The target was the regulatory protein MgsR.

Target sequence: MKFYGYKKCGTCRKAMKWLDEKNIAYDFIDITEQPPKQVELKKALAAGYQINDLFNKSGGQYRELNMKEQLPTMSPKEALKLLTGNGYLVKRPLCLDGANVTVGFNAVAYEETWG

Starting nanobody, numbered sequentially rather than by an antibody scheme: QVQLQESGGGLVQAGGSLRLSCAASGYIFSIFMVGWYRQAPGKEREFVAAIFNVGVTGYADSVKGRFTISRDNAKNTVYLQMNSLKPEDTAVYYCAAHVLPGSDLYFYWGQGTQVTVSS

Here is the predicted structure of the unmutated complex.
């Protein structure tokens, strides 16, 4: 499992704690240094997430770059390009293993996907 | 360490057009986004338009269809073409550059250029 996250993120810590308690192995990748690749973000869309769900809406860069106002004017393809260029905009944690993907942390979703 | 210089402001009649320029210099390779913002007297600064390093553009609802943002990479210059101008577009227009890297948001601001639209 790839785990794209940020160590200072409380949601990422909750997710790692859940995985550790279940003895599930993962490779931690700092999302701010290595943003997800376009193909990985497309897997999240294929898993049923909407393009807006992939953005870190509570983040400072989302607010300061006016992303709420700009996103409705962009295609999904254009929005994906932004995410691959700036990991601070990506909703975290992002977990991938084959076709299985989760965005953010939800214990019910984690149990269904990783449990 | 990014310097921005706006130009192209002035007085124009309602329905007219202006083109603003934002020339960038300094450490420009780290620019993620160049945006245009405007501030009318007694009002908060508001977002107008942006162009990202990958060429994607975005607009505020109030200017969409009337304003066009573009870039000339050879001149390191971003343009705002403003058509069908209205008195409510009267403001000081600022360009700003958001730069990477780091977790902190880094913006560099120009000095501003006055746009006045008369009825």
């Amino acid at each position: 499992m790839k785990f794209y996250g940020y160590k200072k993120c409380g949601t990422c810590r909750k997710a790692m704690k859940w995985l550790d308690e279940k003895n599930i192995a993962y490779d931690f990748i700092d999302i701010t240094e290595q943003p997800p690749k376009q193909v990985e973000l497309k897997k999240a869309l294929a898993a049923g997430y909407q393009i807006n769900d992939l953005f870190n809406k509570s983040g400072g860069q989302y607010r300061e770059l006016n992303m709420k106002e700009q996103l409705p004017t962009m295609s999904p393809k254009e929005a994906l390009k932004l995410l691959t260029g700036n990991g601070y905009l990506v909703k975290r944690p992002l977990c991938l293993d084959g076709a299985n993907v989760t965005v953010g942390f939800n214990a019910v979703a984690y149990e269904e996907t990783w449990g | 360490q990014v310097q921005l210089q706006e130009s192209g402001g002035g007085l124009v009649q309602a329905g007219g057009s202006l083109r603003l320029s934002c020339a960038a210099s300094g450490y420009i390779f780290s620019i993620f986004m160049v945006g245009w913002y405007r501030q009318a007297p007694g009002k908060e600064r508001e977002f107008v338009a942006a162009i990202f390093n990958v060429g994607v553009t975005g607009y505020a609802d109030s200017v969409k269809g009337r304003f066009t943002i573009s870039r000339d990479n050879a001149k390191n210059t971003v343009y705002l073409q403003m058509n069908s101008l209205k008195p409510e577009d009267t403001a000081v227009y600022y360009c700003a550059a958001h730069v990477l890297p780091g977790s902190d948001l880094y913006f560099y601001w120009g000095q501003g250029t006055q746009v006045t639209v008369s009825s």

All structures and binding outcomes described here were computed predictions, and none came from an assay.

The first mutant had arginine in place of Asp104, a residue in the binder's CDR3 that made no consistent contact with the target. Predicted affinity was about maintained, so the starting design remained the baseline, the best design so far. Arginine found no steady partner either, which probably explained why reversing the charge mattered so little.

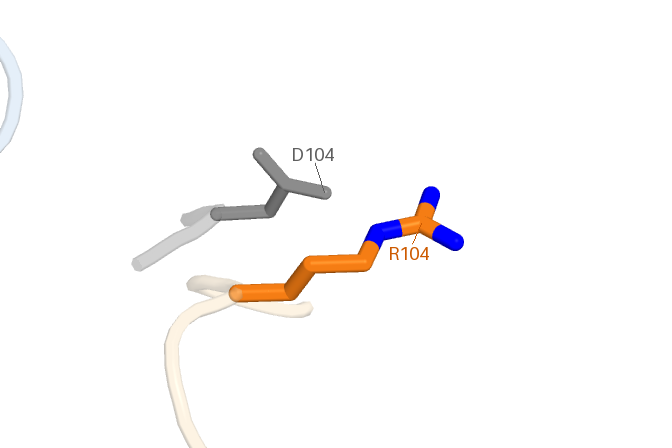
Arginine (orange) in place of binder Asp104 (gray), with no target residue, blue in other close-ups, near enough to be drawn. The close-ups each come from a single predicted structure, whose polar contacts are dashed; the text goes by what most predictions agree on, which may be fewer bonds.

Methionine went in place of Val56 in CDR2, where the valine rested against the target's Met74, Glu78 and Leu82. Predicted affinity after the swap stood far below that of the baseline. The complex could not be modelled reliably, so the new contacts were unknown. A short, branched, nonpolar side chain may have fitted this largely hydrophobic patch in a way that a long, flexible one could not.

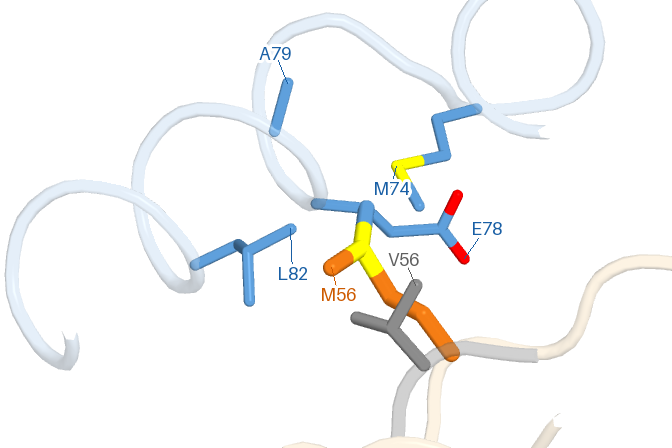
Methionine in place of binder Val56, with target Met74, Glu78, Ala79 and Leu82.

Another CDR2 mutant carried tryptophan in place of Val54, which only grazed the target's Lys81 and Leu82. Against the baseline, it lost heavily on predicted affinity. No trustworthy pose emerged, but one possibility was that a position so near the target's helix had too little room for an indole ring.

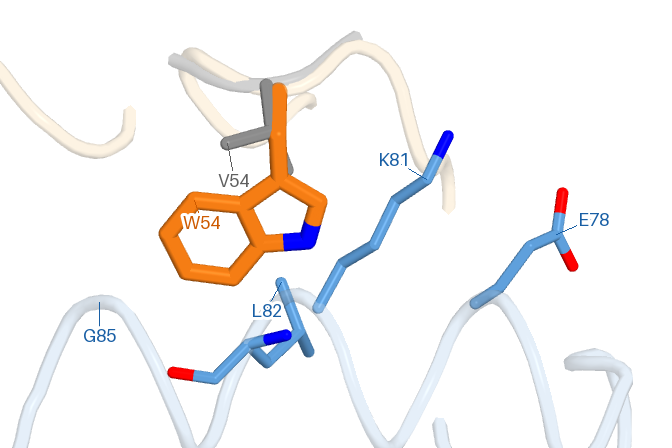
Tryptophan in place of binder Val54, overlaid on the earlier design's pose, with target Glu78, Lys81, Leu82 and Gly85.

Lysine was put in place of Leu105, a CDR3 residue lying against the target's Gln61 and Glu64. In the prediction, this rendered the binder neither clearly more nor less potent, and the baseline was kept. Lysine made no lasting contact, even with acidic Glu64, and the backbone hydrogen bond from binder Gly102 to target Tyr88 disappeared. Neither that bond nor the leucine's packing seemed to contribute much.

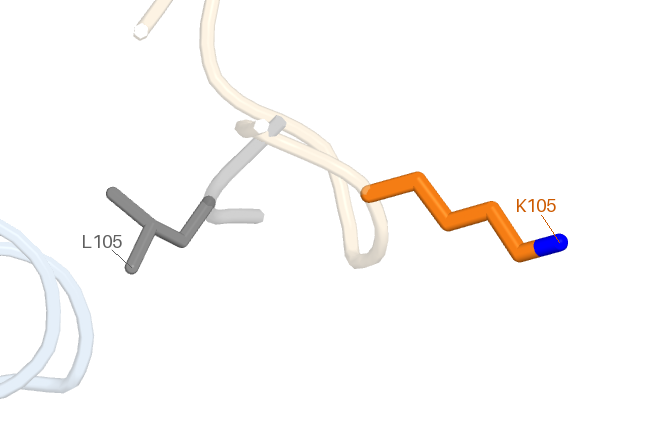
Lysine in place of binder Leu105, with the old binder overlaid on the new pose and no target residue close enough to show.

The next swap set asparagine in place of Val56, the binder residue beside the target's Met74, Glu78 and Leu82. The predicted outcome was a large loss of affinity. The model gave no dependable arrangement of the complex. Asparagine is close to valine in size, so the loss suggested that nonpolar character or branched shape mattered here as well as length.

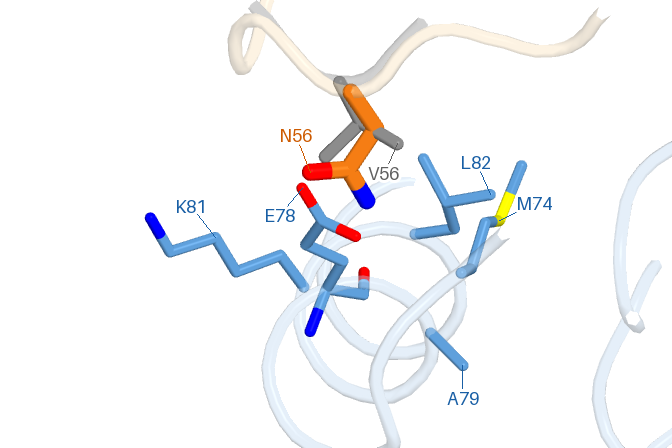
Asparagine in place of binder Val56, overlaid on the earlier design's pose, with target Met74, Glu78, Lys81 and Leu82.

Histidine was tried in place of Thr57, a CDR2 residue in marginal contact with the target's Gln70, Thr73 and Met74. Modelled with the target, this mutant was seemingly a much weaker binder. Its placement was too uncertain to assign contacts. The ring may have been hard to accommodate, or threonine, which favors extended backbone, may have helped to position its neighbours.

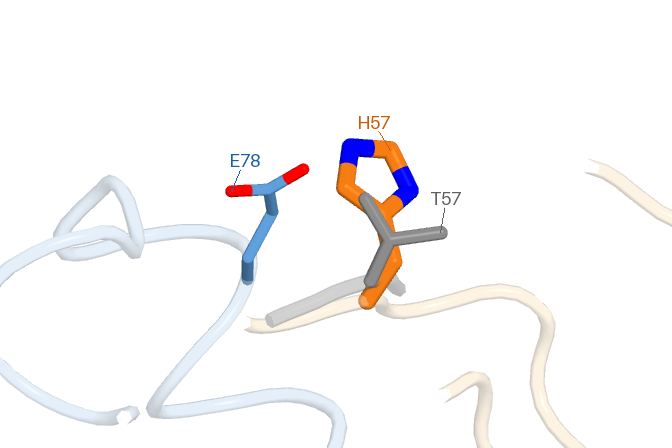
Histidine in place of binder Thr57, with target Glu78.

A further mutant had tyrosine in place of the binder's Val56, again changing the side chain that met target Met74, Glu78 and Leu82. Computed affinity worsened, though less severely than with methionine or asparagine. There was no reliable pose to explain the milder loss. Together, these swaps suggested a site suited to valine's compact, nonpolar shape.

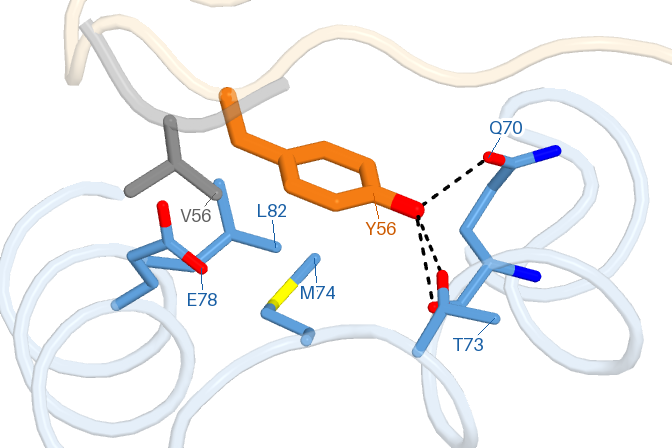
Tyrosine in place of binder Val56, with target Gln70, Thr73, Met74, Glu78 and Leu82.

Asparagine went in place of Gly58 in CDR2, which lightly brushed the target's Gln70 and Thr73. Expected affinity afterwards stood far below the baseline's. The binder could not be placed with confidence. Glycine's lack of a side chain plausibly let the target approach this stretch of backbone closely, leaving little space for anything larger.

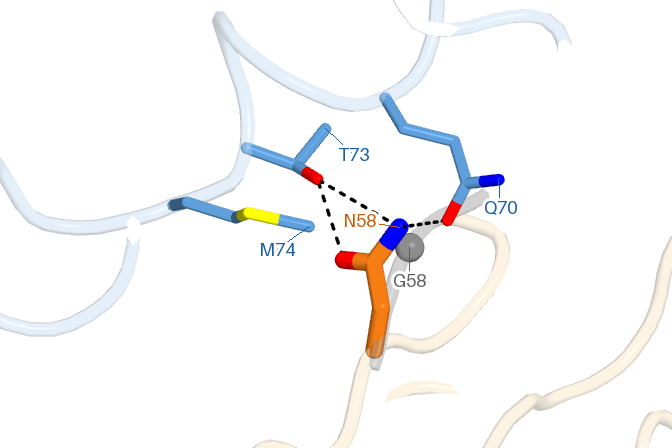
Asparagine in place of binder Gly58, with target Gln70, Thr73 and Met74.

In CDR1, leucine was put in place of Phe32, whose ring lay against the target's Leu65, Asn86 and Leu89. The mutant roughly tied with the baseline on predicted affinity and was not carried forward. Leucine kept only the contact with Leu65. Elsewhere, binder Val54 and Val56 settled against target Lys81, Val54 adding a backbone hydrogen bond, while binder Phe52 left target Met74. Either these changes balanced out, or a nonpolar contact with Leu65 was most of what the position needed.

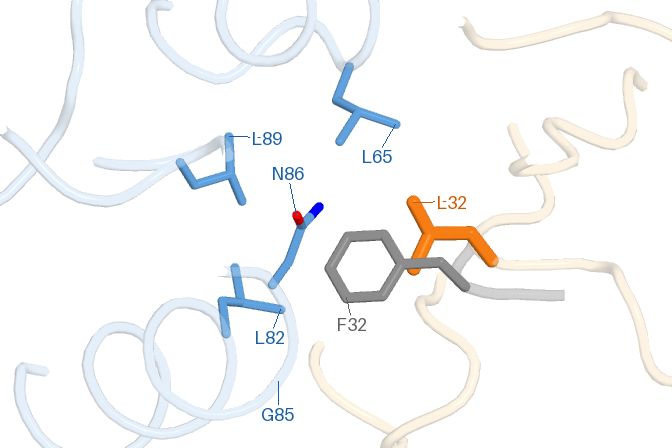
Leucine in place of binder Phe32, with target Leu65, Leu82, Asn86 and Leu89.

Aspartate was introduced in place of Gly102, whose backbone in CDR3 formed a hydrogen bond to the target's Tyr88. The swap rendered the binder less potent in the prediction. That bond survived, binder Val56 gained contact with target Lys81, and binder Phe52 lost target Met74. The same shifts had accompanied a tie in the previous mutant, so the contacts did not explain the loss. Added charge or reduced loop flexibility may have been responsible.

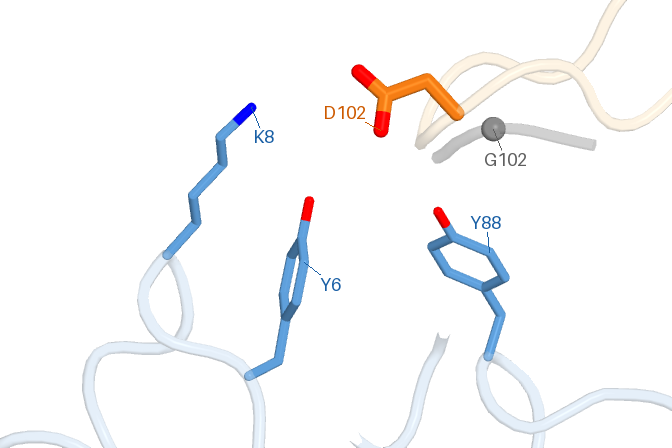
Aspartate in place of binder Gly102, with target Tyr6, Lys8 and Tyr88.

One position along CDR3, glycine went in place of Ser103, which leaned on the target's Tyr88 and made a backbone hydrogen bond to it. The predicted outcome was a gain of affinity, and this mutant became the baseline. The Gly103 backbone bonded to target Gln61 instead. Binder Val56 reached target Lys81, and binder Tyr59 gained a backbone hydrogen bond to target Thr73, while binder Gly102 lost its bond to Tyr88 and binder Phe32 left target Leu89. Removing the side chain probably let the loop, and with it the binder, seat more comfortably.

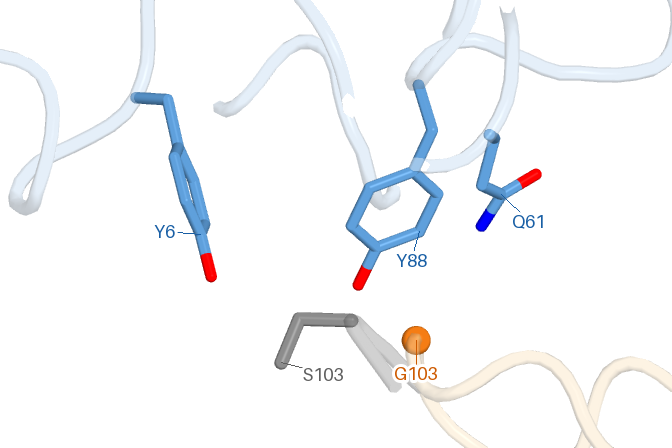
Glycine in place of binder Ser103, with target Tyr6, Gln61 and Tyr88.

Leucine was then tried in place of the binder's Gly103, with its backbone hydrogen bond to target Gln61. In the modelled complex, this mutant appeared a far weaker binder than the new baseline. Leucine kept the bond and pressed against the target's Tyr6, Thr32 and Tyr88. Binder Asn53, Val54 and Leu100 gained contacts too, but binder Phe32, Phe52 and Val56 parted from target Asn86, Met74 and Leu82, respectively. The added bulk likely displaced packing that was worth more than the contacts it created.

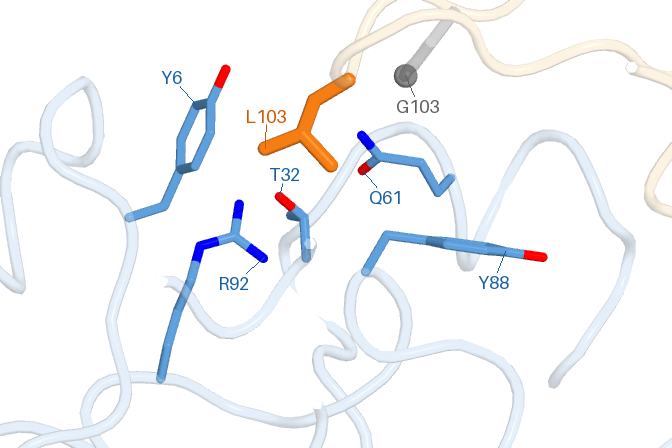
Leucine in place of binder Gly103, with target Tyr6, Thr32, Gln61, Tyr88 and Arg92.

The next mutant carried asparagine in place of the binder's Leu105, which in this baseline touched the target's Gln61, Glu64 and Leu65. Predicted affinity was essentially maintained, and the baseline did not change. Asparagine held no stable contact. Binder Phe32 regained target Leu89, whereas binder Val56 lost target Lys81, and binder Tyr59 and Lys64 lost target Thr73. As with lysine, the leucine's packing appeared dispensable.

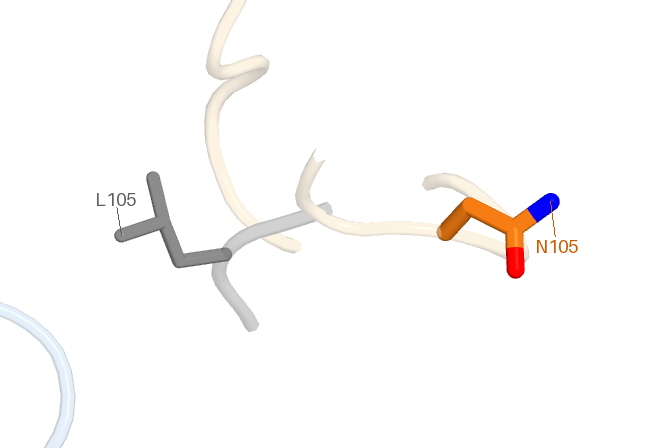
Asparagine in place of binder Leu105, with the old binder overlaid on the new pose and no target residue near enough to show.

Threonine went in place of Phe107, a CDR3 residue whose ring sat against the target's Glu64. Computed affinity after the swap stood far above the baseline's, and this mutant, which retained Gly103, became the new baseline. Threonine only skimmed Glu64, and the binder's framework Tyr37 now packed against target Asn66, its existing hydrogen-bond partner. These small changes did not fully explain so large a gain. Removing a bulky hydrophobic ring from beside a carboxylate may have left the charge better hydrated and let the framework move closer.

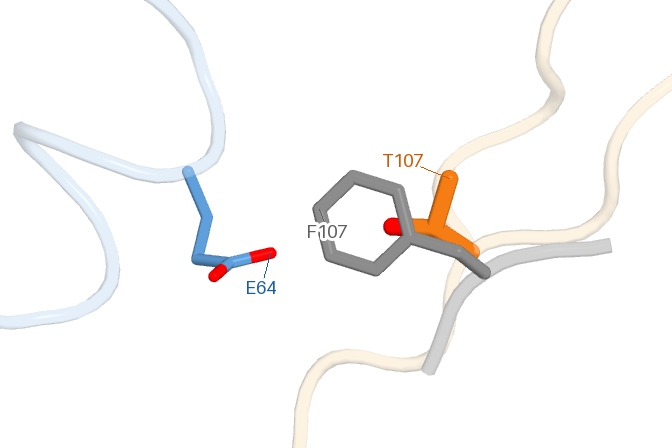
Threonine in place of binder Phe107, with target Glu64.

Tyrosine was put in place of His98, which lay at the base of CDR3 against the target's Leu65. Against the baseline, the mutant lost by a wide margin on predicted affinity. Tyrosine still touched Leu65, and binder Leu105 lost its contact with target Gln61. That contact had seemed expendable, so it hardly accounted for the result. The larger ring may have fitted poorly in a space that suited histidine.

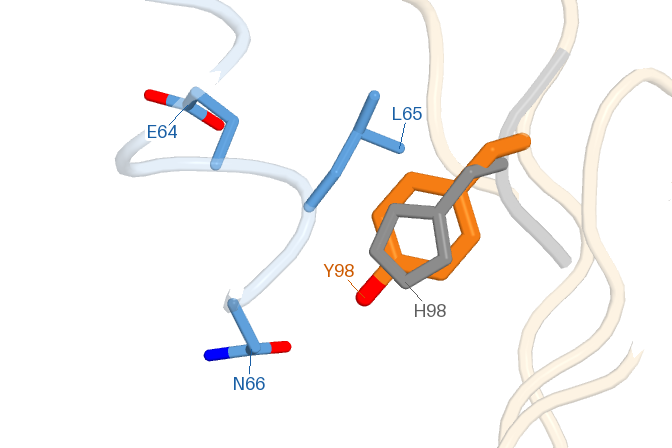
Tyrosine in place of binder His98, with target Glu64, Leu65 and Asn66.

Serine was set in place of the binder's Gly58, which by now made glancing contact with the target's Gln70, Thr73 and Met74. The swap was predicted to render the binder far less potent. Serine packed against Gln70 and hydrogen-bonded to it, and binder Thr107 gained a hydrogen bond to target Glu64. However, binder Tyr37 and Phe47 stopped packing against target Asn66, and binder Tyr59 lost its backbone bond to Thr73. Taken with the asparagine mutant, this suggested that even a small side chain here wedged the surfaces apart.

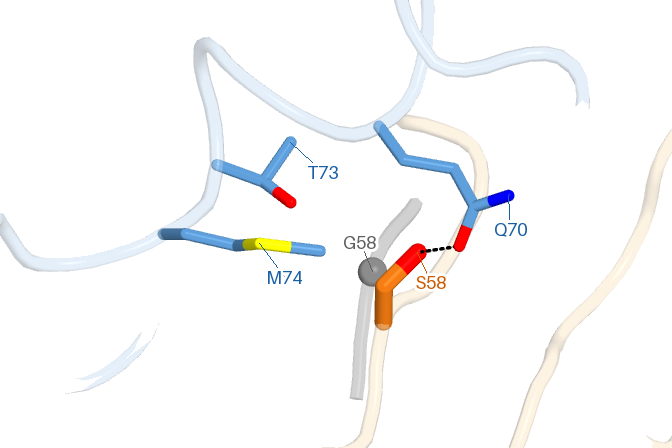
Serine in place of binder Gly58, with target Gln70, Thr73 and Met74.

Another mutant had threonine in place of Ala50, a CDR2 residue that only just reached the target's Gln70. The predicted outcome was a steep loss of affinity. Threonine lay against Gln70 and formed a hydrogen bond with it, and binder Val54, Leu100 and Gly103 picked up contacts. Meanwhile, binder Tyr37 lost both its hydrogen bond and its packing with target Asn66, and binder Phe52 left target Met74. As at position 58, extra bulk facing Gln70 seemed to loosen the framework's hold on Asn66.

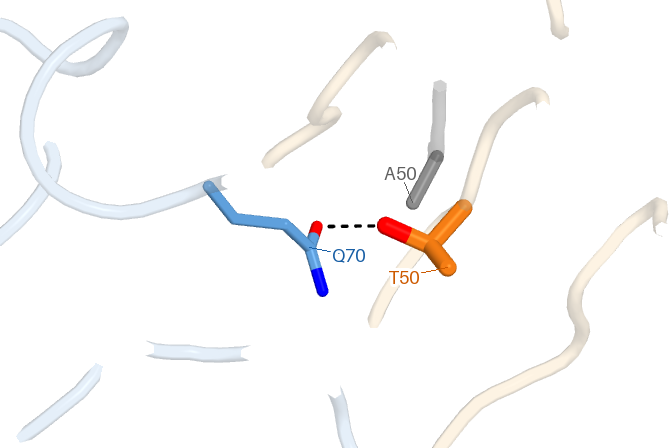
Threonine in place of binder Ala50, with target Gln70.

Leucine went in place of Phe52, the CDR2 residue nestled among the target's Met67, Gln70, Met74 and Leu82. Modelled with the target, the mutant was seemingly a far weaker binder, and the baseline stayed. No convincing pose was obtained. Leucine is also hydrophobic, so the patch probably required the size or flat face of the aromatic ring.

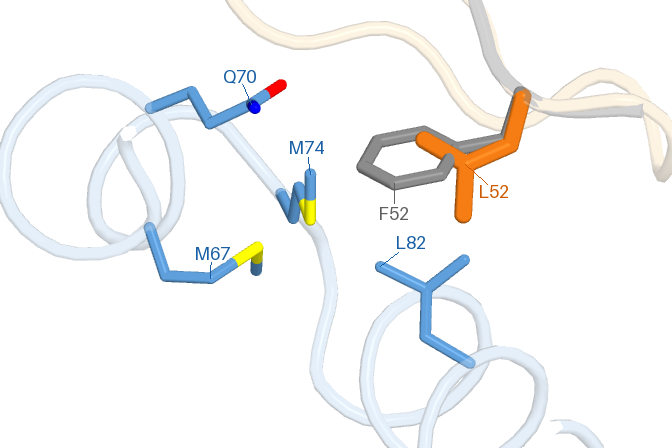
Leucine in place of binder Phe52, overlaid on the earlier design's pose, with target Met67, Gln70, Met74 and Leu82.

The best design of the series combined glycine in place of Ser103 with threonine in place of Phe107. Its predicted binding ranked far above that of the starting nanobody, and its interface was modelled with confidence.

Final sequence: QVQLQESGGGLVQAGGSLRLSCAASGYIFSIFMVGWYRQAPGKEREFVAAIFNVGVTGYADSVKGRFTISRDNAKNTVYLQMNSLKPEDTAVYYCAAHVLPGGDLYTYWGQGTQVTVSS

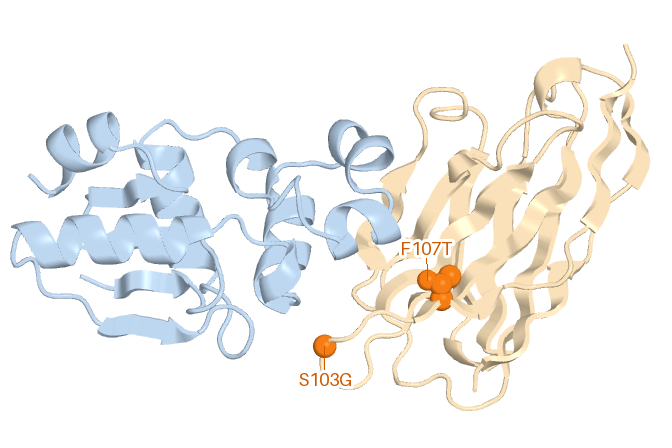
The whole final complex, with the target pale blue, the binder pale orange and the changed positions, Gly103 and Thr107, as orange spheres.

Overall, the predictions favored a binder with closely fitted nonpolar side chains in CDR2: aromatic Phe52 against the target's Met67, Gln70, Met74 and Leu82, and compact Val56 against its Met74, Glu78, Lys81 and Leu82. Around them, the binder did best keeping Ala50 and Gly58 small, with Val54 and Thr57 preferred over the ring-bearing replacements tried. Framework Tyr37 and Phe47 held target Asn66, an interaction that appeared valuable, although neither residue was swapped. Binder Phe32, Met33 and His98 covered target Leu65, with leucine tolerated at position 32 and histidine much preferred to tyrosine at 98.

In CDR3, the predictions favored glycine at positions 102 and 103 and a small, polar threonine at 107 beside target Glu64, while positions 104 and 105 tolerated the charged or polar swaps tried. They weighed against replacing binder Phe52 or Val56, adding bulk opposite target Gln70, and giving side chains to the CDR3 glycines. New hydrogen bonds to Gln70 did not raise predicted affinity when they came at the expense of the existing fit.